The starting design is an antibody Fv directed at small ribosomal subunit protein eS17.

Target sequence: MGKVRINVVKRTARKLLQMYPDLFTRDFEHNKKVVSQLIEVNSKKLRNQIAGYITHLKKVEERRQKVELREEYL

Starting design: VH: EVQLVESGAEVKKPGSSVKVSCKASGYTFSSYLIHWVRQAPGQGLEWMGGIIPKLGRPYYAQKFQGRVTITADESTSTAYMELSSLRSEDTAVYYCARARPWDAVAADVWGQGTTVTVSS VL: QSALTQPASVSGSLGQSVTISCTGTSSNIGSNDFISWYQQHPGKAPNLMIYEGKRASGVSNRFSGSKSGNTASLTISGLQAEDEADYYCSSFASSMDVVFGGGTKLTVL

All structures and binding effects described here are computed predictions, not laboratory measurements. Binder residues carry H: or L: for the heavy or light chain, and target residues have no prefix. Numbering is sequential along each chain.

The Fv sits on a largely helical patch. CDR-H2 meets Tyr20, Asp22, Leu23 and Gln37, while CDR-H3 reaches Tyr20 and the stretch from Leu38 to Glu40. The light chain covers Gln18 through Pro21 and forms a salt bridge with Lys15. Each variant is built on and compared with the reference, the best design so far.

## Variant 1

Put simply, H:K54Y + L:A93L is predicted to leave the binder holding the target about as tightly as before. Tyrosine at H:54 in CDR-H2 rests against Gln37 as lysine does, and neither residue at L:93 in CDR-L3 makes a lasting target contact. The starting design remains the reference.

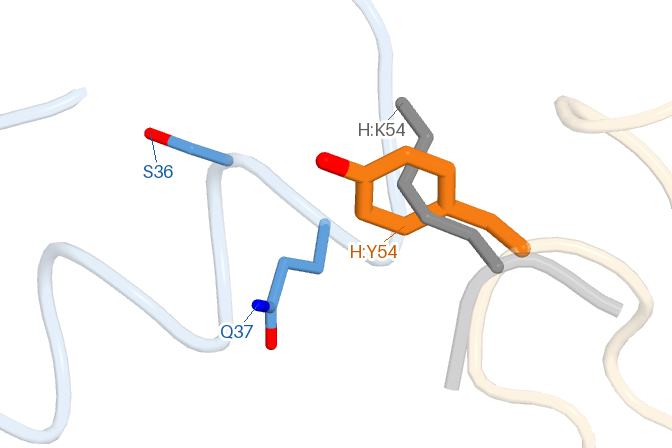
H:K54Y beside Ser36 and Gln37, with the old side chain gray, the new one orange and target residues blue. Here and below, any dashes link polar atoms that lie close in one sampled model; the text goes by what most predictions agree on, which may be fewer bonds.

## Variant 2

The H:R100S + L:N32P + L:F34P variant's modelled binding falls far below that of the reference. In the reference, L:Phe34 lies against Lys15 and Met19, while H:Arg100 grazes Glu40 and L:Asn32 grazes Gln18. The variant cannot be placed reliably, so its contacts are unknown. The prolines may distort CDR-L1, but their effect cannot be separated from the CDR-H3 change.

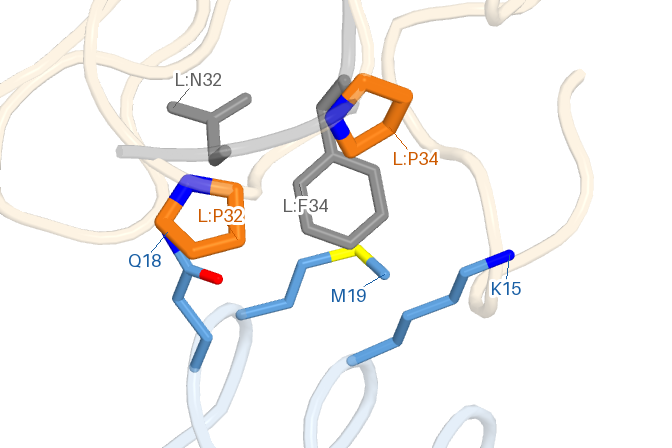
L:F34P and L:N32P laid onto the reference pose, near Lys15, Gln18 and Met19.

## Variant 3

H:W102L + L:E52Q on the binder: predicted binding is up, and this becomes the reference. In CDR-H3, H:Trp102 lies against Ile39 and Glu40, whereas leucine keeps Ile39 and reaches Thr12 and Leu16 on the helix. The smaller aliphatic side chain may fit that surface better. In CDR-L2, glutamine gives up the salt bridge to Lys15, and elsewhere L:Met96 loses its backbone hydrogen bond to Met19. Leucine seems the likelier source of the gain, though this pair alone cannot establish that.

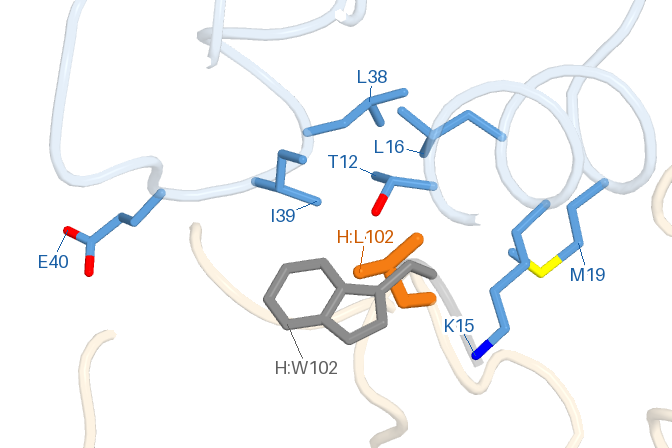
H:W102L among Thr12, Leu16, Ile39, Glu40 and neighbouring target residues.

## Variant 4

Against the reference, H:L33V + L:F92L likely ties on computed binding. Valine at H:33 in CDR-H1 only skims Tyr20, as leucine does, and L:Leu92 in CDR-L3 keeps the contacts with Gln18 and Met19. A hydrogen bond forms between L:Gln52 and Lys15, and the L:Met96 backbone bond returns, without a net benefit. Neither substitution is kept here.

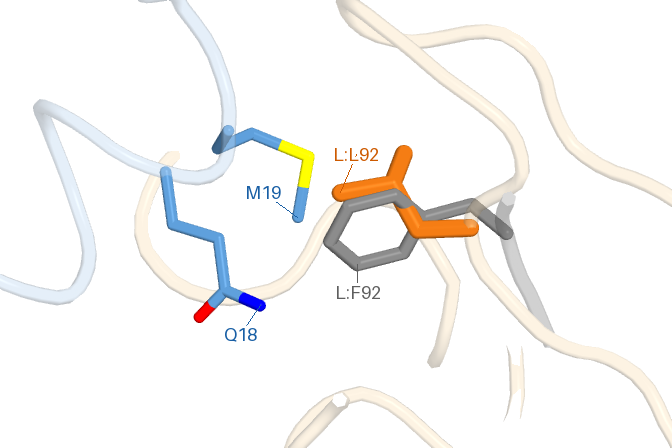
L:F92L next to Gln18 and Met19.

## Variant 5

For the H:Y59T variant, the predicted affinity declines. H:Tyr59 in CDR-H2 hydrogen-bonds to Asp22, while threonine makes no stable contact. Threonine also has a hydroxyl, but is probably too short to bring it to the carboxylate.

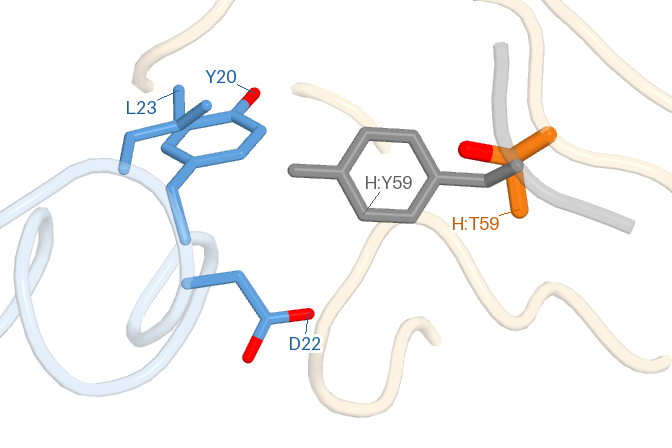
H:Y59T with Tyr20, Asp22 and Leu23.

## Variant 6

Put simply, L:Q52E is predicted to make the binder stick more tightly, and it is carried forward. Glutamine only brushes Lys15, but the restored glutamate forms salt bridges with Arg11 and Lys15. Lys15 also gains a salt bridge to H:Asp103 and a hydrogen bond to the H:Leu102 backbone. Negative charge appears to suit this basic face of the helix. The new reference differs from the start only by H:W102L, which isolates that substitution as favorable.

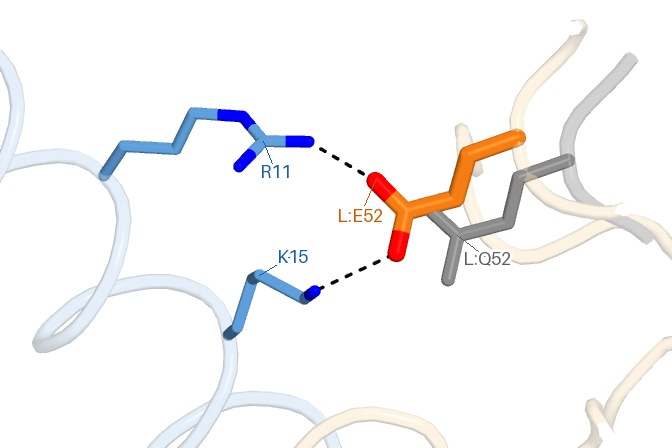
L:Q52E alongside Arg11 and Lys15.

## Variant 7

The H:R57T + L:F34L + L:F92L variant underperforms the reference in modelled binding. Threonine removes the salt bridge from H:Arg57 in CDR-H2 to Asp22, and the H:Tyr59 hydrogen bond goes too, as does the contact between H:Ile52 and Leu38. L:Leu34 keeps Met19 but leaves Lys15 and Gln18, and L:Leu92 makes only glancing contact. A new hydrogen bond from L:Asn32 to Gln18 does not compensate. Both the loss at Asp22 and thinner light-chain packing could contribute.

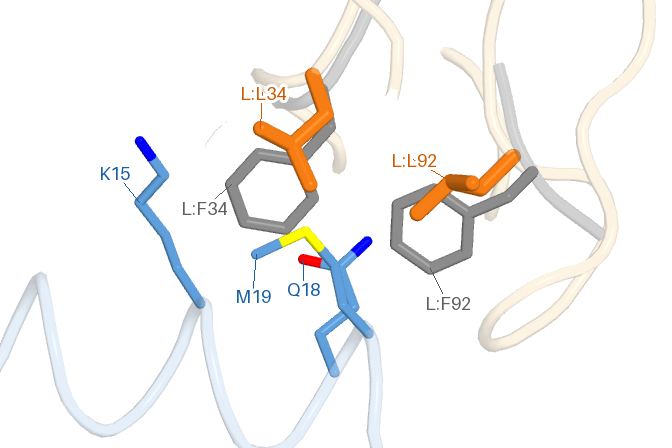
L:F34L and L:F92L with Lys15, Gln18 and Met19.

## Variant 8

H:I52F + H:D103N + L:E52R on the binder: expected binding is sharply down. Lys15 loses its acidic partners in CDR-H3 and CDR-L2, along with its bond to the H:Leu102 backbone, and now has the positive L:Arg52 close by. H:Phe52 retains Leu38 but loses isoleucine's contact with Tyr20. Replacing attraction with repulsion is a plausible cause, although no substitution is tested alone.

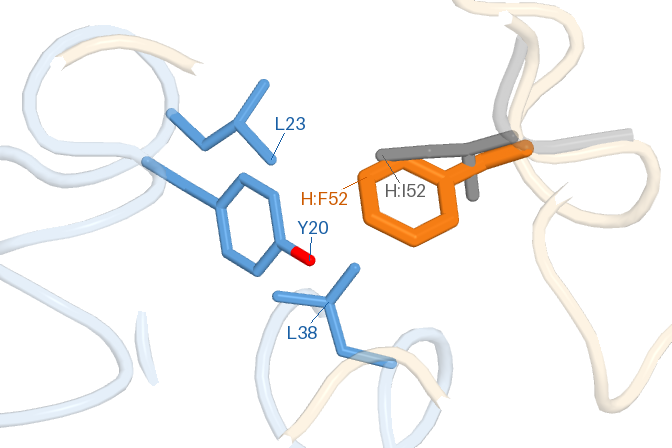
H:I52F near Tyr20, Leu23 and Leu38.

## Variant 9

Against the reference, H:L33V + H:P53V + L:F92L likely wins on predicted binding, and all three are carried forward. H:Val33 still skims Tyr20, position H:53 in CDR-H2 has no persistent contact before or after, and L:Leu92 keeps Met19 but leaves Gln18. H:Leu55 gains contact with Leu23, while the H:Leu102 backbone bond to Lys15 disappears.

These contacts do not clearly explain the gain. Replacing proline may let CDR-H2 settle differently, since the other two substitutions tie in variant 4, but that comparison uses a different reference.

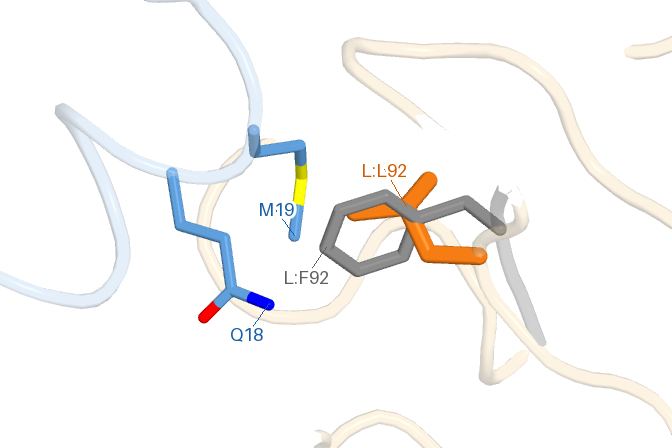
L:F92L beside Gln18 and Met19.

## Variant 10

For the H:A107M variant, the computed affinity holds steady. Neither alanine nor methionine at this CDR-H3 position engages the target consistently, so the extra bulk seems to find no use. The reference is unchanged.

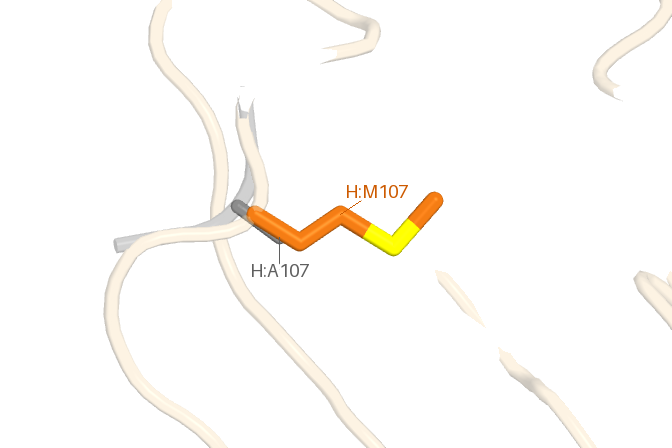
H:A107M, with no target residue close enough to be drawn.

## Variant 11

Put simply, L:F34L is expected to leave binding much as before. Leucine keeps Lys15 and Met19 but gives up Gln18, which now hydrogen-bonds to L:Asn32. The H:Leu102 backbone bond to Lys15 returns, and H:Ala104 loses contact with Met19. These exchanges may balance, suggesting that the ring is dispensable here. The reference keeps phenylalanine.

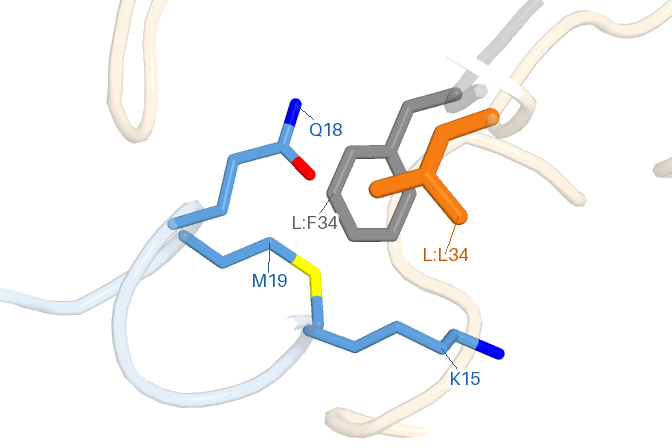
L:F34L next to Lys15, Gln18 and Met19.

## Variant 12

The H:L102Y variant's predicted binding falls short of the reference. Leucine nestles against Thr12, Lys15 and Leu16, whereas tyrosine lies on Ile39 instead. H:Leu55 also loses Leu23. Tyrosine thus resembles the starting tryptophan: both aromatics meet Ile39 without settling against the helix, which suggests that this site prefers a compact aliphatic group.

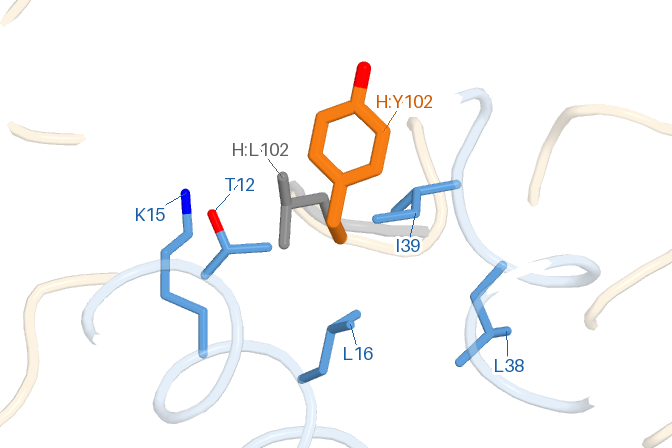
H:L102Y among Thr12, Lys15, Leu16, Leu38 and Ile39.

## Variant 13

H:P101W + L:N32L on the binder: modelled binding is far down on the reference. Tryptophan at H:101 in CDR-H3 preserves the backbone hydrogen bond to Tyr20 and the Leu38 contact, but loses proline's packing against Tyr20. H:Ile52 parts from Leu38, H:Ala104 from Met19, and position L:32 from its faint contact with Gln18. A salt bridge from L:Asp33 to Arg11 and a regained H:Leu102 backbone bond do not rescue it. The bulky indole may disturb the centre of the interface, though its effect is not isolated.

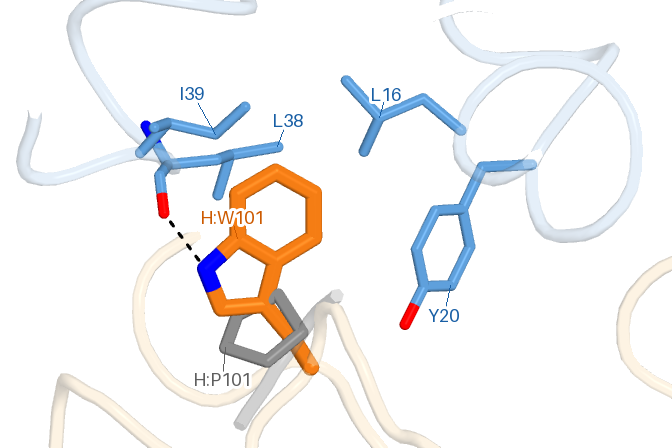
H:P101W with Leu16, Tyr20, Leu38 and Ile39.

## Variant 14

Against the reference, H:K54Y likely loses on computed binding. Both side chains rest against Gln37, so the contacts do not explain the drop. The same substitution is part of a tie in variant 1, where both the reference and the accompanying L:A93L make the context different.

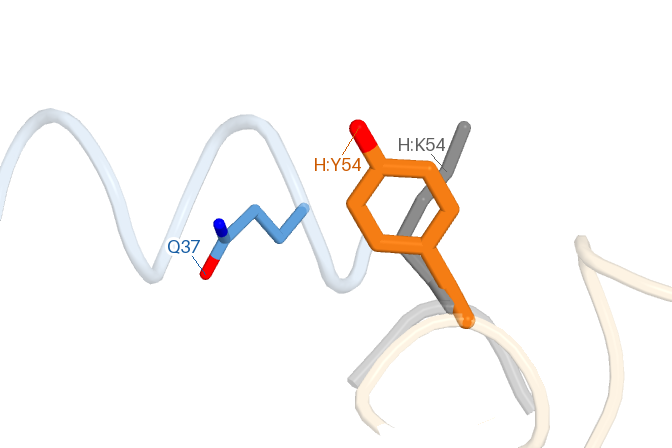
H:K54Y beside Gln37.

## Variant 15

For the H:L55S + L:S95V variant, the expected affinity declines. H:Leu55 in CDR-H2 spans Leu23 and Gln37, while serine scarcely reaches Gln37. In CDR-L3, valine keeps Pro21 and adds Asp22, and L:Leu92 regains Gln18. Lost hydrophobic contact at Leu23 may be responsible, as may a nonpolar group beside Asp22.

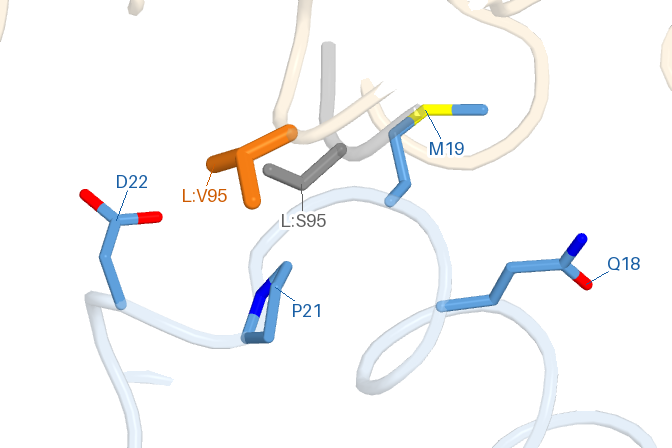
L:S95V near Gln18, Met19, Pro21 and Asp22.

## Variant 16

Put simply, H:Y59R is predicted to loosen the binder's hold. Tyrosine lies against Tyr20 and Asp22 and hydrogen-bonds to the latter. Arginine only grazes Asp22 despite its complementary charge, and a new contact between H:Arg57 and Leu23 does not make up the difference. Together with the threonine result, this suggests that the position needs the reach and shape of tyrosine's ring and hydroxyl.

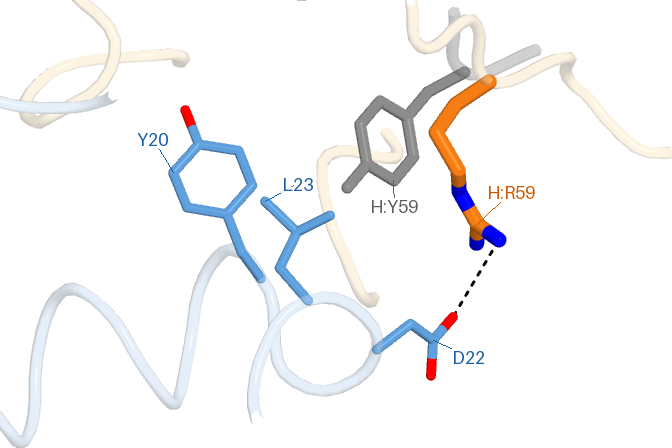
H:Y59R alongside Tyr20, Asp22 and Leu23.

## Variant 17

The L:F34L + L:V98I variant's modelled binding parallels the reference. L:Leu34 here retains only Lys15, while L:Leu92 picks up Gln18. Position L:98 in CDR-L3 has no lasting contact with either side chain. Leucine again appears tolerated at L:34, but neither substitution is kept.

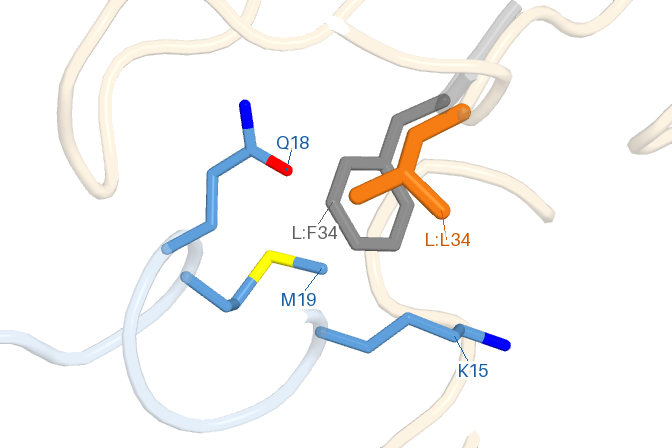
L:F34L with Lys15, Gln18 and Met19.

## Variant 18

H:I52K + H:K54H + H:R57H on the binder: predicted binding is steeply down. H:Lys52 hydrogen-bonds to the Met19 backbone but leaves Leu38, and H:His54 trades Gln37 for a hydrogen bond to Tyr20. H:His57 loses the Asp22 salt bridge, H:Leu55 leaves Leu23 and Gln37, and H:Tyr59 leaves Tyr20. The new polar contacts apparently cannot offset this broad disruption of CDR-H2, and the cost cannot be assigned to one substitution.

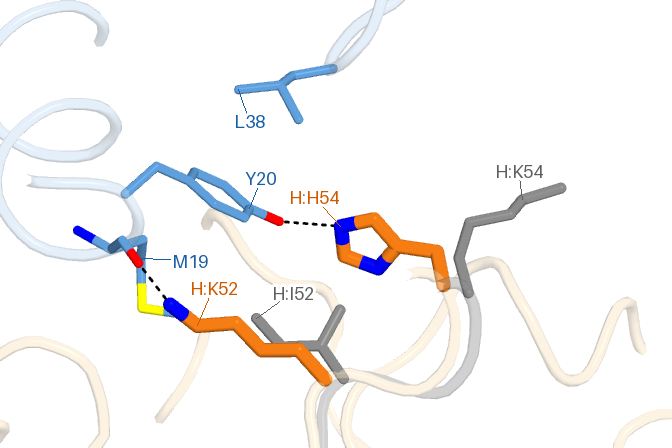
H:I52K and H:K54H near Met19, Tyr20 and Leu38, with the reference binder laid onto the variant's pose.

## The final design

The best design overall is variant 9, which is predicted to bind far better than the start and has a confidently modelled interface. It carries H:L33V + H:P53V + H:W102L + L:F92L, with the original glutamate at L:52.

Final design: VH: EVQLVESGAEVKKPGSSVKVSCKASGYTFSSYVIHWVRQAPGQGLEWMGGIIVKLGRPYYAQKFQGRVTITADESTSTAYMELSSLRSEDTAVYYCARARPLDAVAADVWGQGTTVTVSS VL: QSALTQPASVSGSLGQSVTISCTGTSSNIGSNDFISWYQQHPGKAPNLMIYEGKRASGVSNRFSGSKSGNTASLTISGLQAEDEADYYCSSLASSMDVVFGGGTKLTVL

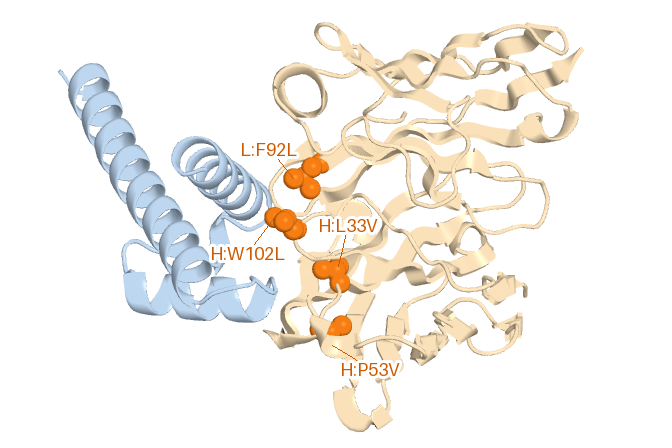
The whole final complex, with the target pale blue, the binder pale orange and side chains that differ from the start as orange spheres.

## What this target wants

Along the helix from Arg11 to Met19, the predictions favor leucine at H:102 against Thr12, Lys15 and Leu16, and negative charge beside Lys15. L:Glu52 has direct support, while the case for H:Asp103 rests on its salt bridge and a combined variant. Met19 is covered by the nonpolar H:Ala104, L:Phe34, L:Leu92 and L:Met96, and either phenylalanine or leucine can serve at L:34 and L:92.

Around Tyr20 and Asp22, they favor tyrosine at H:59, and near Gln37 lysine over tyrosine at H:54 in the final design. Combined variants also suggest keeping H:Arg57 paired with Asp22, H:Ile52 and H:Pro101 against Tyr20 and Leu38, and H:Leu55 against Leu23.

The predictions argue against large aromatics at H:102, a neutral amide at L:52, and threonine or arginine at H:59. With less certainty about the individual substitutions, they also disfavor positive charge near Lys15, prolines in CDR-L1, bulk at H:101 and wholesale changes to the contact residues of CDR-H2.